How does an antibody grip a site where helix gives way to loop, and where an arginine, a phenylalanine and polar backbone sit side by side? That is the problem posed by this DUF5615 domain-containing protein from Nitrospira sp.

Target: MRARGIDAHNVYDLRQQGWSDAALLQSSAANGRVFVTHNIRDFMALHHTYLAQGRFHAGIVVTPMRPIGTLLTRLMTLHETTTVEEMSNTLRFL

Starting antibody Fv: VH: QVQLQQSGAELARPGASVKLSCKATGYTSPENIAQWVKQRPGQGMEWIGAISVNTGQTRYTQKFKGKATLTADKSSSTAFMQLRSLASEDSAVYYCARPEVYDDYFWWLYWGQGTTLTVSS VL: QAVVTQESALTTSPGETVTLTCRSSTGAVTTSNFPNWVQEKPDHLFTGLIGGTSNRAPGVPARFSGSLIGDKAALTITGAQTEDEAIYFCALSLGIHWVFGGGTKLTVL

Backbone model:
């Protein structure tokens, strides 16, 4: 069963439409979805801005480039072992 | 035309609890954040905390942890604040406010009319 | 605990330029504190005027401008009008929460 809040395909589609990193994070935050990225520098900066502004996100996961099957397996494990509260407003390395 | 309608004035005894509400109409910000402020004469305004109406995530100023509990109902676009263990220092006007964060500049743009809480012996 | 300090009261006349300031006990105010200015008129009518240091909210008259002056946030009213008589609050993000100043009562005589 596909886990809600982990939707790497949706992020890829929006990036192909020319959305900025800030708009992508805003969309995932508004929908309560964990954001998965390879770009630690930009999303570390966005994460700190969100905290300073008092904004919310559902979690940011930074991961190296991985084969899609390996990435999905690790994301499913994270989903199974981490609560919504534990993910909220955190940035994690996977 | 964003409007924030807060619940009516409250009179309470020490030790009681009260639940205040703030309903937004015309508000379409995608993040859907509601913020709460306490104003006492001579004390200025104090930020209590914020809630995501979409997700239920909350943030509180340390002073109000344990005093205030923020909740929300997404379908009615209503934010709630419960104040527990009321004491005389909880007598104040409480405001809700909503940001316009499209350009991430306006954190204090839209305000409700305030709810007066009086705690008396 | 962080304190945001504003002038308690200022008096001006119609047509004059007046500047209100907002200082933080934690250090110089920068754009990273996201200074916001809020107007309170009688009967608890609160309205956001300025966000992100200098950005005017829609519908706010051009006579209102926000800036940083030295280590403070500032609200300048160029050509004050009698309807500008109000209380003006600044709010700064200081870490993970917002802190309001005590408010400046502006009298326009």
């Amino acid at each position: 069963m596909r886990a809600r809040g982990i939707d790497a395909h949706n992020v890829y589609d929006l990036r192909q439409q020319g959305w900025s990193d800030a708009a992508l994070l805003q969309s995932s935050a508004a929908n309560g979805r964990v954001f998965v990225t390879h770009n630690i520098r930009d999303f570390m900066a966005l994460h700190h801005t969100y905290l300073a502004q008092g904004r919310f996100h559902a979690g940011i996961v930074v991961t190296p480039m991985r084969p899609i099957g390996t990435l999905l397996t690790r994301l499913m494990t994270l989903h199974e072992t981490t609560t919504v509260e534990e993910m909220s407003n955190t940035l994690r390395f996977l | 035309q964003v409007q924030l309608q807060q619940s009516g004035a409250e009179l309470a005894r020490p030790g009681a609890s009260v639940k205040l509400s703030c309903k937004a109409t015309g508000y379409t910000s995608p993040e859907n954040i509601a913020q709460w402020v306490k104003q006492r004469p001579g004390q200025g305004m104090e930020w209590i905390g914020a809630i995501s109406v979409n997700t239920g995530q909350t943030r509180y100023t340390q002073k109000f942890k344990g005093k205030a509990t923020l909740t929300a109902d997404k379908s009615s676009s209503t934010a709630f604040m419960q104040l527990r263990s009321l004491a005389s220092e909880d007598s104040a006007v409480y405001y809700c406010a909503r940001p316009e964060v499209y350009d991430d500049y306006f954190w204090w743009l839209y305000w409700g009319q305030g709810t007066t809480l009086t705690v008396s012996s | 605990q962080a304190v945001v300090t504003q002038e308690s009261a200022l008096t001006t006349s119609p047509g004059e330029t007046v500047t209100l300031t907002c200082r933080s006990s934690t250090g110089a105010v920068t754009t990273s504190n996201f200074p916001n200015w809020v107007q309170e008129k009688p009967d608890h009518l609160f309205t956001g005027l300025i966000g992100g240091t200098s950005n005017r909210a829609p519908g706010v008259p051009a006579r209102f401008s926000g800036s940083l002056i030295g280590d403070k946030a500032a609200l300048t009213i160029t050509g004050a009008q009698t309807e500008d008589e109000a209380i003006y609050f600044c709010a700064l993000s200081l870490g993970i929460h917002w802190v309001f100043g005590g408010g400046t009562k502006l009298t326009v005589l």

Binder residues carry H: (heavy) or L: (light), target residues have no prefix, and numbering is sequential along each chain. Every structure here is computed, and every effect on binding is a model's judgment of the interface rather than a measurement.

Initially, the heavy chain surrounds R55 and F56 while the light chain meets A52 and Q53. Each mutant is built on, and compared with, the baseline: the best design so far.

## Mutant 1

Q: Does L:F34Y/L:S93K/L:G95D make a better or a worse binder?

A: A worse one, by prediction. In the baseline, L:F34 rests against A52 and Q53, L:S93 hydrogen-bonds to the A52 backbone, and L:G95 grazes L51 and A52. Larger side chains may crowd this helix end, but the mutant cannot be placed reliably.

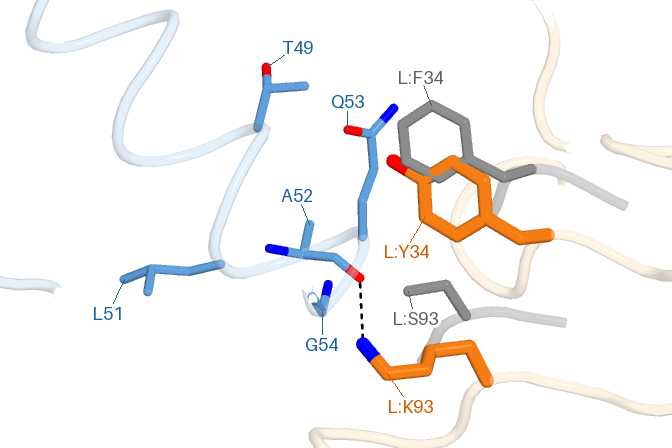
L:F34Y and L:S93K near A52 and Q53, with old side chains gray, new ones orange and target residues blue. Each close-up shows one of several predicted models, with close polar atoms joined by dashes; only those that persist from model to model count as bonds in the text.

## Mutant 2

Q: True or false: H:R59E costs some binding.

A: True, and the predicted loss is large. H:R59, in CDR-H2, hydrogen-bonds to the backbone of G54 and R55 and lies against G54 and F56. No dependable pose emerges with glutamate, which is shorter and presumably cannot replace arginine as a hydrogen-bond donor.

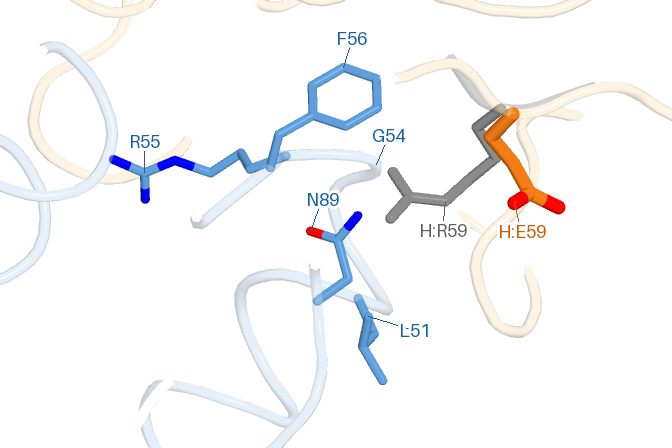
H:R59E laid onto the baseline pose, beside G54, R55 and F56.

## Mutant 3

Q: Could H:E31D/H:I33Y/H:Y102D boost binding?

A: Yes, predicted binding rises, and this becomes the baseline. In CDR-H1, H:D31 keeps the R55 salt bridge and hydrogen-bonds to Q26 instead of Y50. H:Y33 preserves isoleucine's contact with R55 and F56 and adds a hydrogen bond to the F56 backbone. H:D102 skims Q26, where tyrosine had no steady partner, while H:N54 loses its bond to the A30 backbone. A ring that both packs and bonds plausibly helps, but the credit cannot be divided.

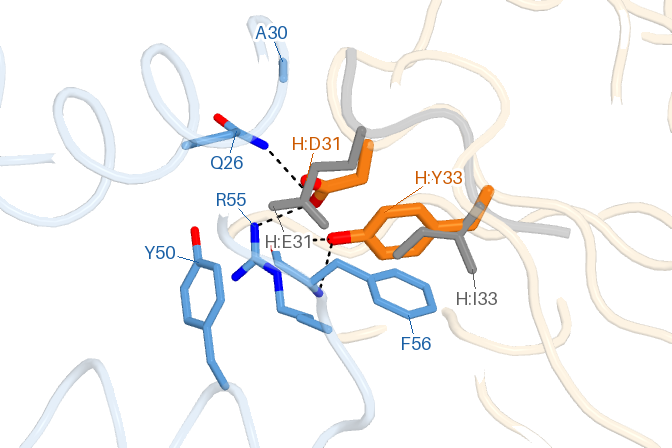
H:E31D and H:I33Y with Q26, Y50, R55 and F56.

## Mutant 4

Q: Where does H:P30L/H:D31Q/H:W107Q land relative to the baseline?

A: Below it, in the model. H:L30 reaches A30 as well as Q26, but neutral H:Q31 trades the R55 salt bridge for a hydrogen bond and packing. H:Q107 only brushes Q53, whereas tryptophan covers Q53, G54 and R55. The H:Y33 hydrogen bond and H:V101's contact with R55 also go, suggesting a looser hold on this loop.

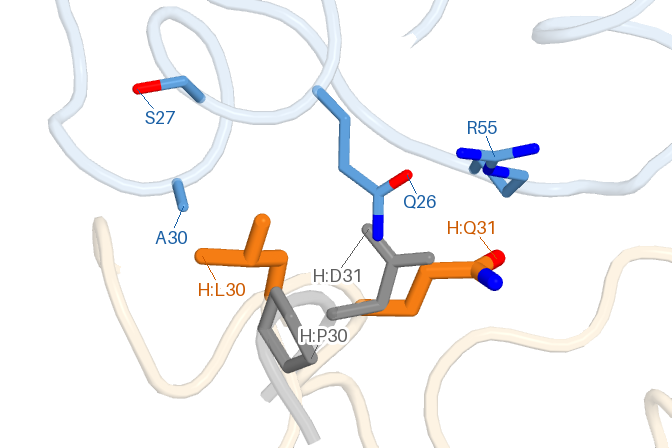
H:D31Q and H:P30L with Q26, A30 and R55.

## Mutant 5

Q: Would H:D31Y/H:Y33I/H:T55A be a gain or a loss?

A: A large predicted loss, with no trustworthy pose. The changes remove the carboxylate that pairs with R55 and the hydroxyl that bonds to F56. These seem likelier causes than losing H:T55, which hardly meets A29, A30 and G32, though none is tested alone.

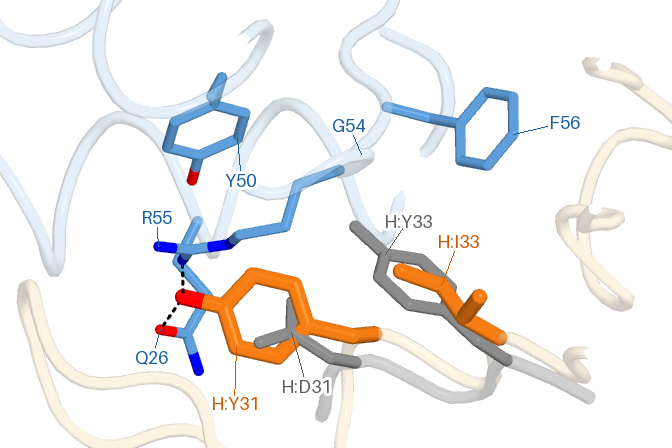
H:D31Y and H:Y33I near Q26, R55 and F56.

## Mutant 6

Q: Is the binder better or worse with H:Y105K?

A: Far worse, as computed. H:Y105, in CDR-H3, leans on Q53. Lysine replaces that ring with a flexible, charged chain that may be unwelcome here, although the mutant's placement is too uncertain to tell.

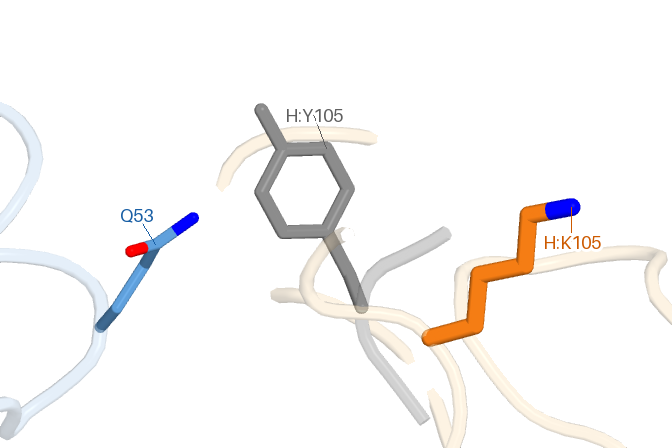
H:Y105K beside Q53.

## Mutant 7

Q: True or false: H:N54I weakens binding.

A: True, predicted binding falls sharply. H:N54, in CDR-H2, only grazes A30, and the mutant has no settled pose, so contacts do not explain the drop. Perhaps asparagine supports a loop shape that branched isoleucine disfavors.

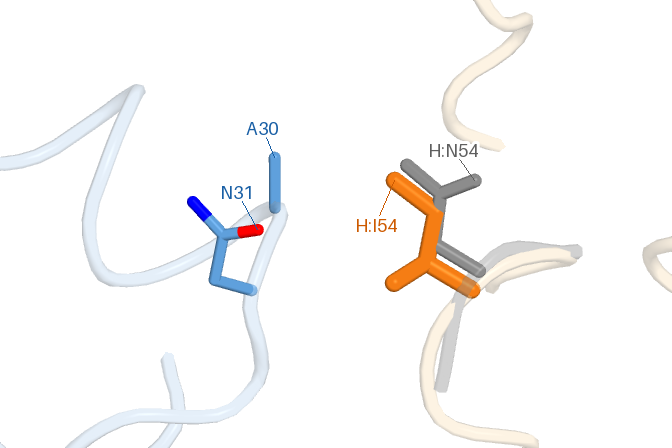
H:N54I laid onto the baseline pose, near A30 and N31.

## Mutant 8

Q: Could H:R59K raise affinity?

A: No, it is expected to lower it. Lysine keeps the positive charge and the F56 contact, but loses the packing against G54 and the bonds to the G54 and R55 backbone. Together with H:R59E, this suggests that arginine's reach and guanidinium donors matter beyond charge alone.

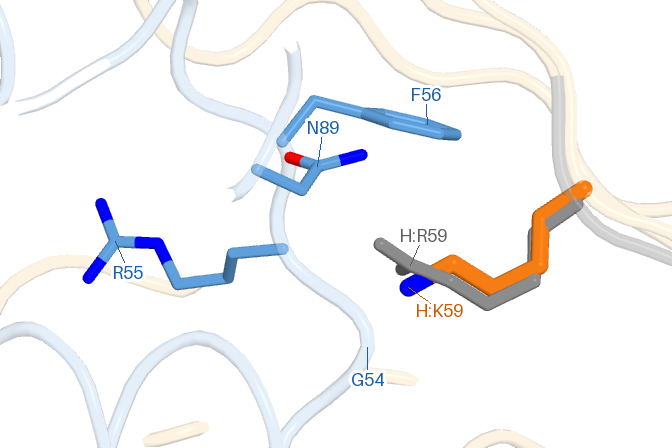
H:R59K with G54, R55 and F56.

## Mutant 9

Q: Where does L:I96D stand against the baseline?

A: On par in the prediction, so it is not kept. L:I96, in CDR-L3, scarcely reaches L51, and aspartate finds no steady partner. H:A50 also slips off F56, apparently at little cost.

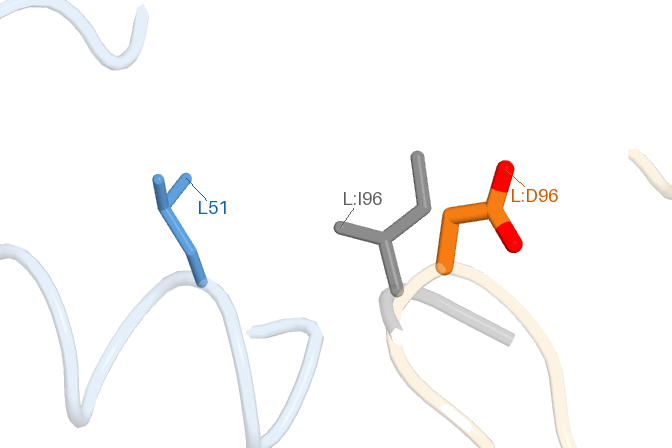
L:I96D beside L51.

## Mutant 10

Q: Is L:I96G a gain or a loss for binding?

A: A large predicted gain, and the new baseline. Isoleucine's marginal touch on L51 gives way to a hydrogen bond between the backbones of L:G96 and A52. Since aspartate brings no such benefit, glycine's small size or flexibility probably lets the loop approach the helix end.

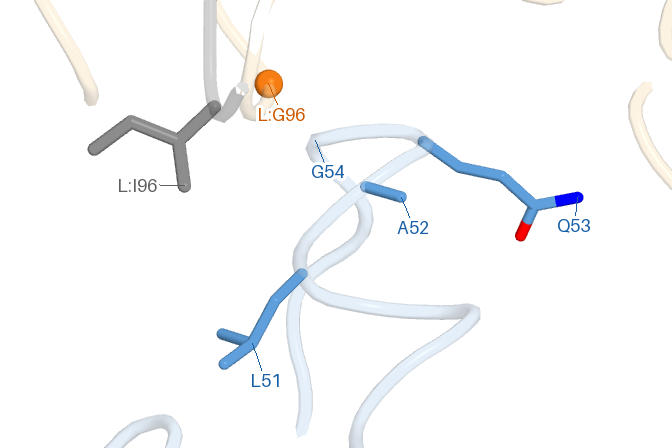
L:I96G with L51, A52 and Q53.

## Mutant 11

Q: Does H:D102E/H:Y105V/L:F34S give a better or a worse binder?

A: Neither; modelled binding is comparable, and the baseline stays. H:E102 loses the hydrogen bond that aspartate now makes to Q26, H:V105 leaves Q53, and L:S34 only skims Q53, where phenylalanine covers it and A52. H:W107 disengages too. In possible compensation, H:D104 gains a backbone hydrogen bond to Q53 and a salt bridge with R55, and H:N54 bonds to the A30 backbone again.

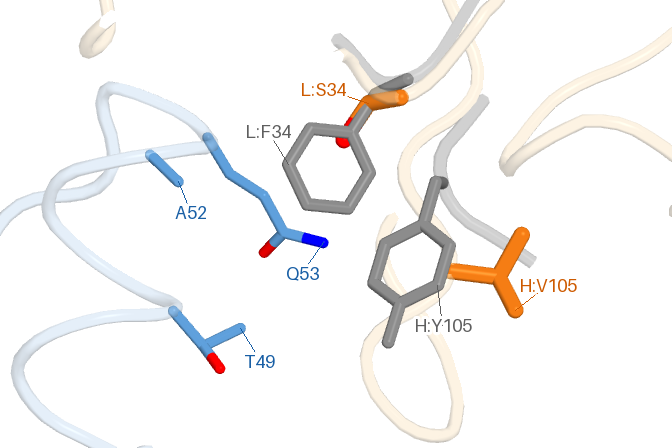
L:F34S and H:Y105V near T49, A52 and Q53.

## Mutant 12

Q: True or false: H:Q57N sacrifices binding.

A: True, the model shows a loss. H:Q57, in CDR-H2, lies against F56 and hydrogen-bonds to S88 and the H57 backbone. Asparagine retains only the F56 contact. It offers the same amide on a chain one carbon shorter, so reach is the likely problem.

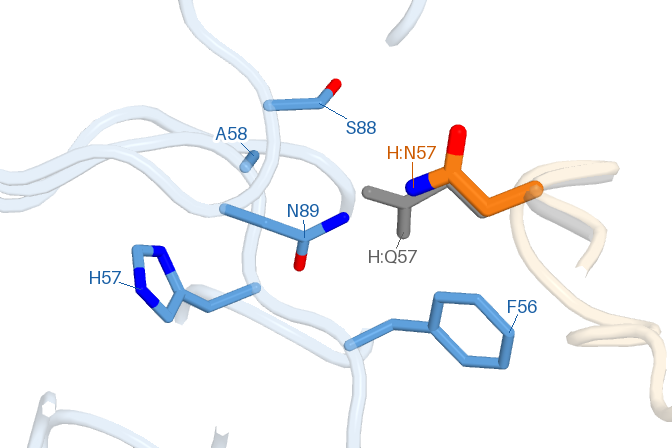
H:Q57N with F56, H57 and S88.

## Mutant 13

Q: Could H:W107Y strengthen binding?

A: Yes, computed binding improves, making this the baseline. Tryptophan sits against Q53, G54 and R55, yet tyrosine has no steady target contact. Instead, H:D102 exchanges its Q26 bond for backbone hydrogen bonds to Q53 and R55, and H:Y105 swaps packing against Q53 for a backbone bond to it. The smaller ring may let CDR-H3 settle differently, though shrinking is no guarantee: glutamine here belongs to the losing mutant 4.

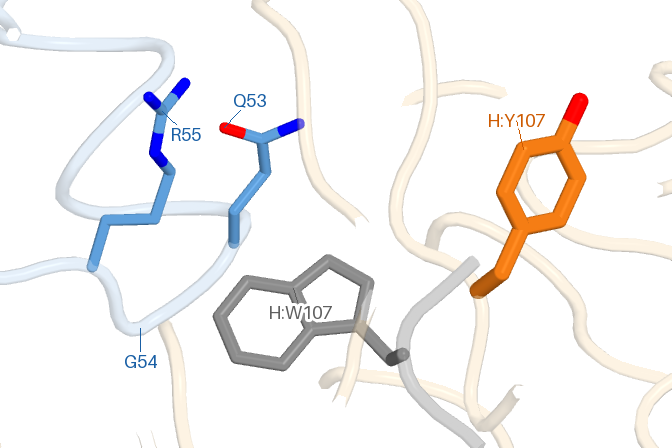
H:W107Y with Q53, G54 and R55.

## Mutant 14

Q: Where does H:P30T fall relative to the baseline?

A: Level with it, by prediction, so proline stays. Both residues rest against Q26 from CDR-H1, suggesting that this contact does not require proline's ring.

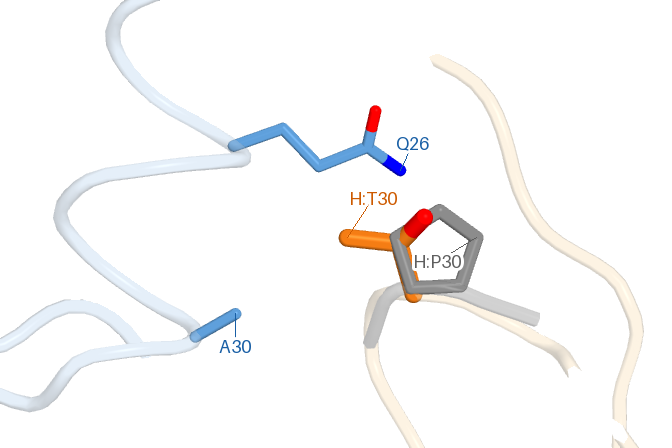
H:P30T near Q26 and A30.

## Mutant 15

Q: Would H:Y105D/L:S93G/L:G96A bring a gain or a loss?

A: A large computed loss. H:D105 gives up the backbone bond to Q53, L:G93 loses serine's bond to A52, and H:D102 releases Q53 and R55. New contacts from H:R59, H:D104 and H:F106 apparently fall short of compensating. L:A96 preserves glycine's backbone bond, which in this baseline goes to L51, but no single change can be blamed or cleared.

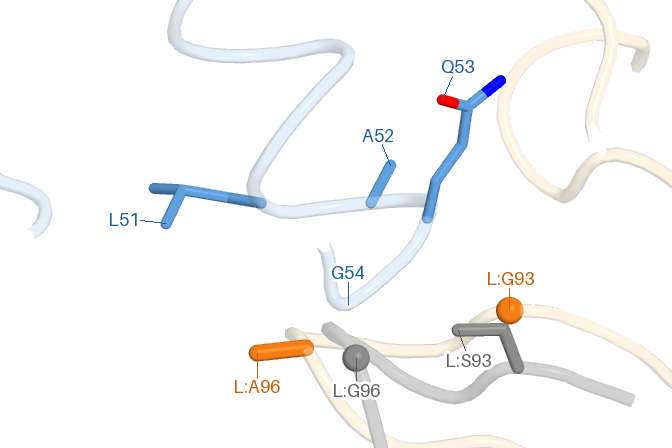
L:G96A and L:S93G with L51, A52 and Q53.

## Mutant 16

Q: Does L:F34L leave the binder better or worse?

A: Worse, as modelled. In CDR-L1, leucine keeps phenylalanine's contact with Q53 but not with A52. H:Y105 loses its backbone bond to Q53, while H:D103 gains one and H:R59 bonds to the R55 backbone. The flat ring may fit better here, although serine's tolerance in mutant 11 suggests that this depends on the neighboring CDR-H3.

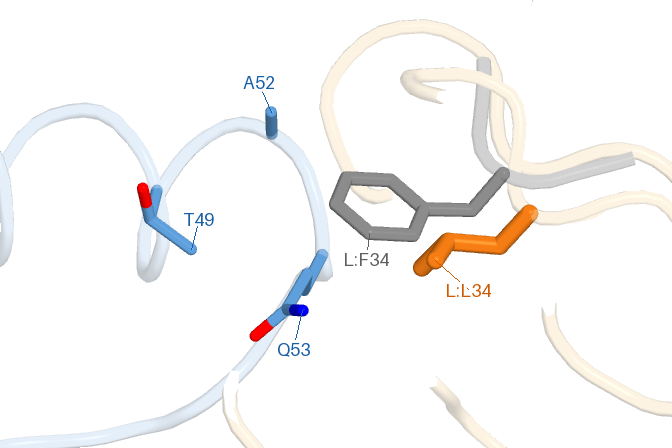
L:F34L near T49, A52 and Q53.

## What the target asks for

The best design is mutant 13, carrying H:E31D/H:I33Y/H:Y102D/H:W107Y/L:I96G. Its interface is confidently modelled, and it is predicted to bind far better than the start.

Final design: VH: QVQLQQSGAELARPGASVKLSCKATGYTSPDNYAQWVKQRPGQGMEWIGAISVNTGQTRYTQKFKGKATLTADKSSSTAFMQLRSLASEDSAVYYCARPEVDDDYFYWLYWGQGTTLTVSS VL: QAVVTQESALTTSPGETVTLTCRSSTGAVTTSNFPNWVQEKPDHLFTGLIGGTSNRAPGVPARFSGSLIGDKAALTITGAQTEDEAIYFCALSLGGHWVFGGGTKLTVL

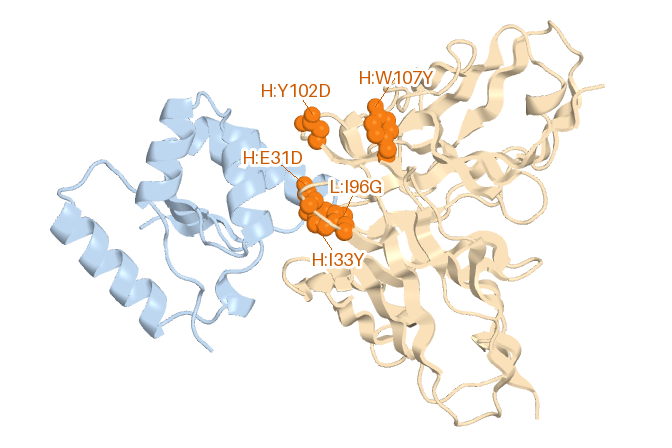
The final complex, with the target pale blue, the binder pale orange and side chains that differ from the start as orange spheres.

The predictions favor hydrogen bonds to the target's backbone from L51 to H57, supported by packing around R55 and F56. Single changes make the clearest case: long polar side chains at H:R59 and H:Q57, glycine at L:96 for close approach, and tyrosine over tryptophan at H:107. They also favor keeping H:N54 and the rings of L:F34 and H:Y105, though those rings prove replaceable in one combination. Evidence from combined changes supports an acid at H:31 facing R55, tyrosine at H:33 against F56, and a small hydroxyl at L:93 for A52.

The predictions argue against shortening H:R59 or H:Q57, placing a charge at H:105, or putting isoleucine at H:54. Even a conservative change can be costly in the model when its polar group no longer reaches the target's backbone.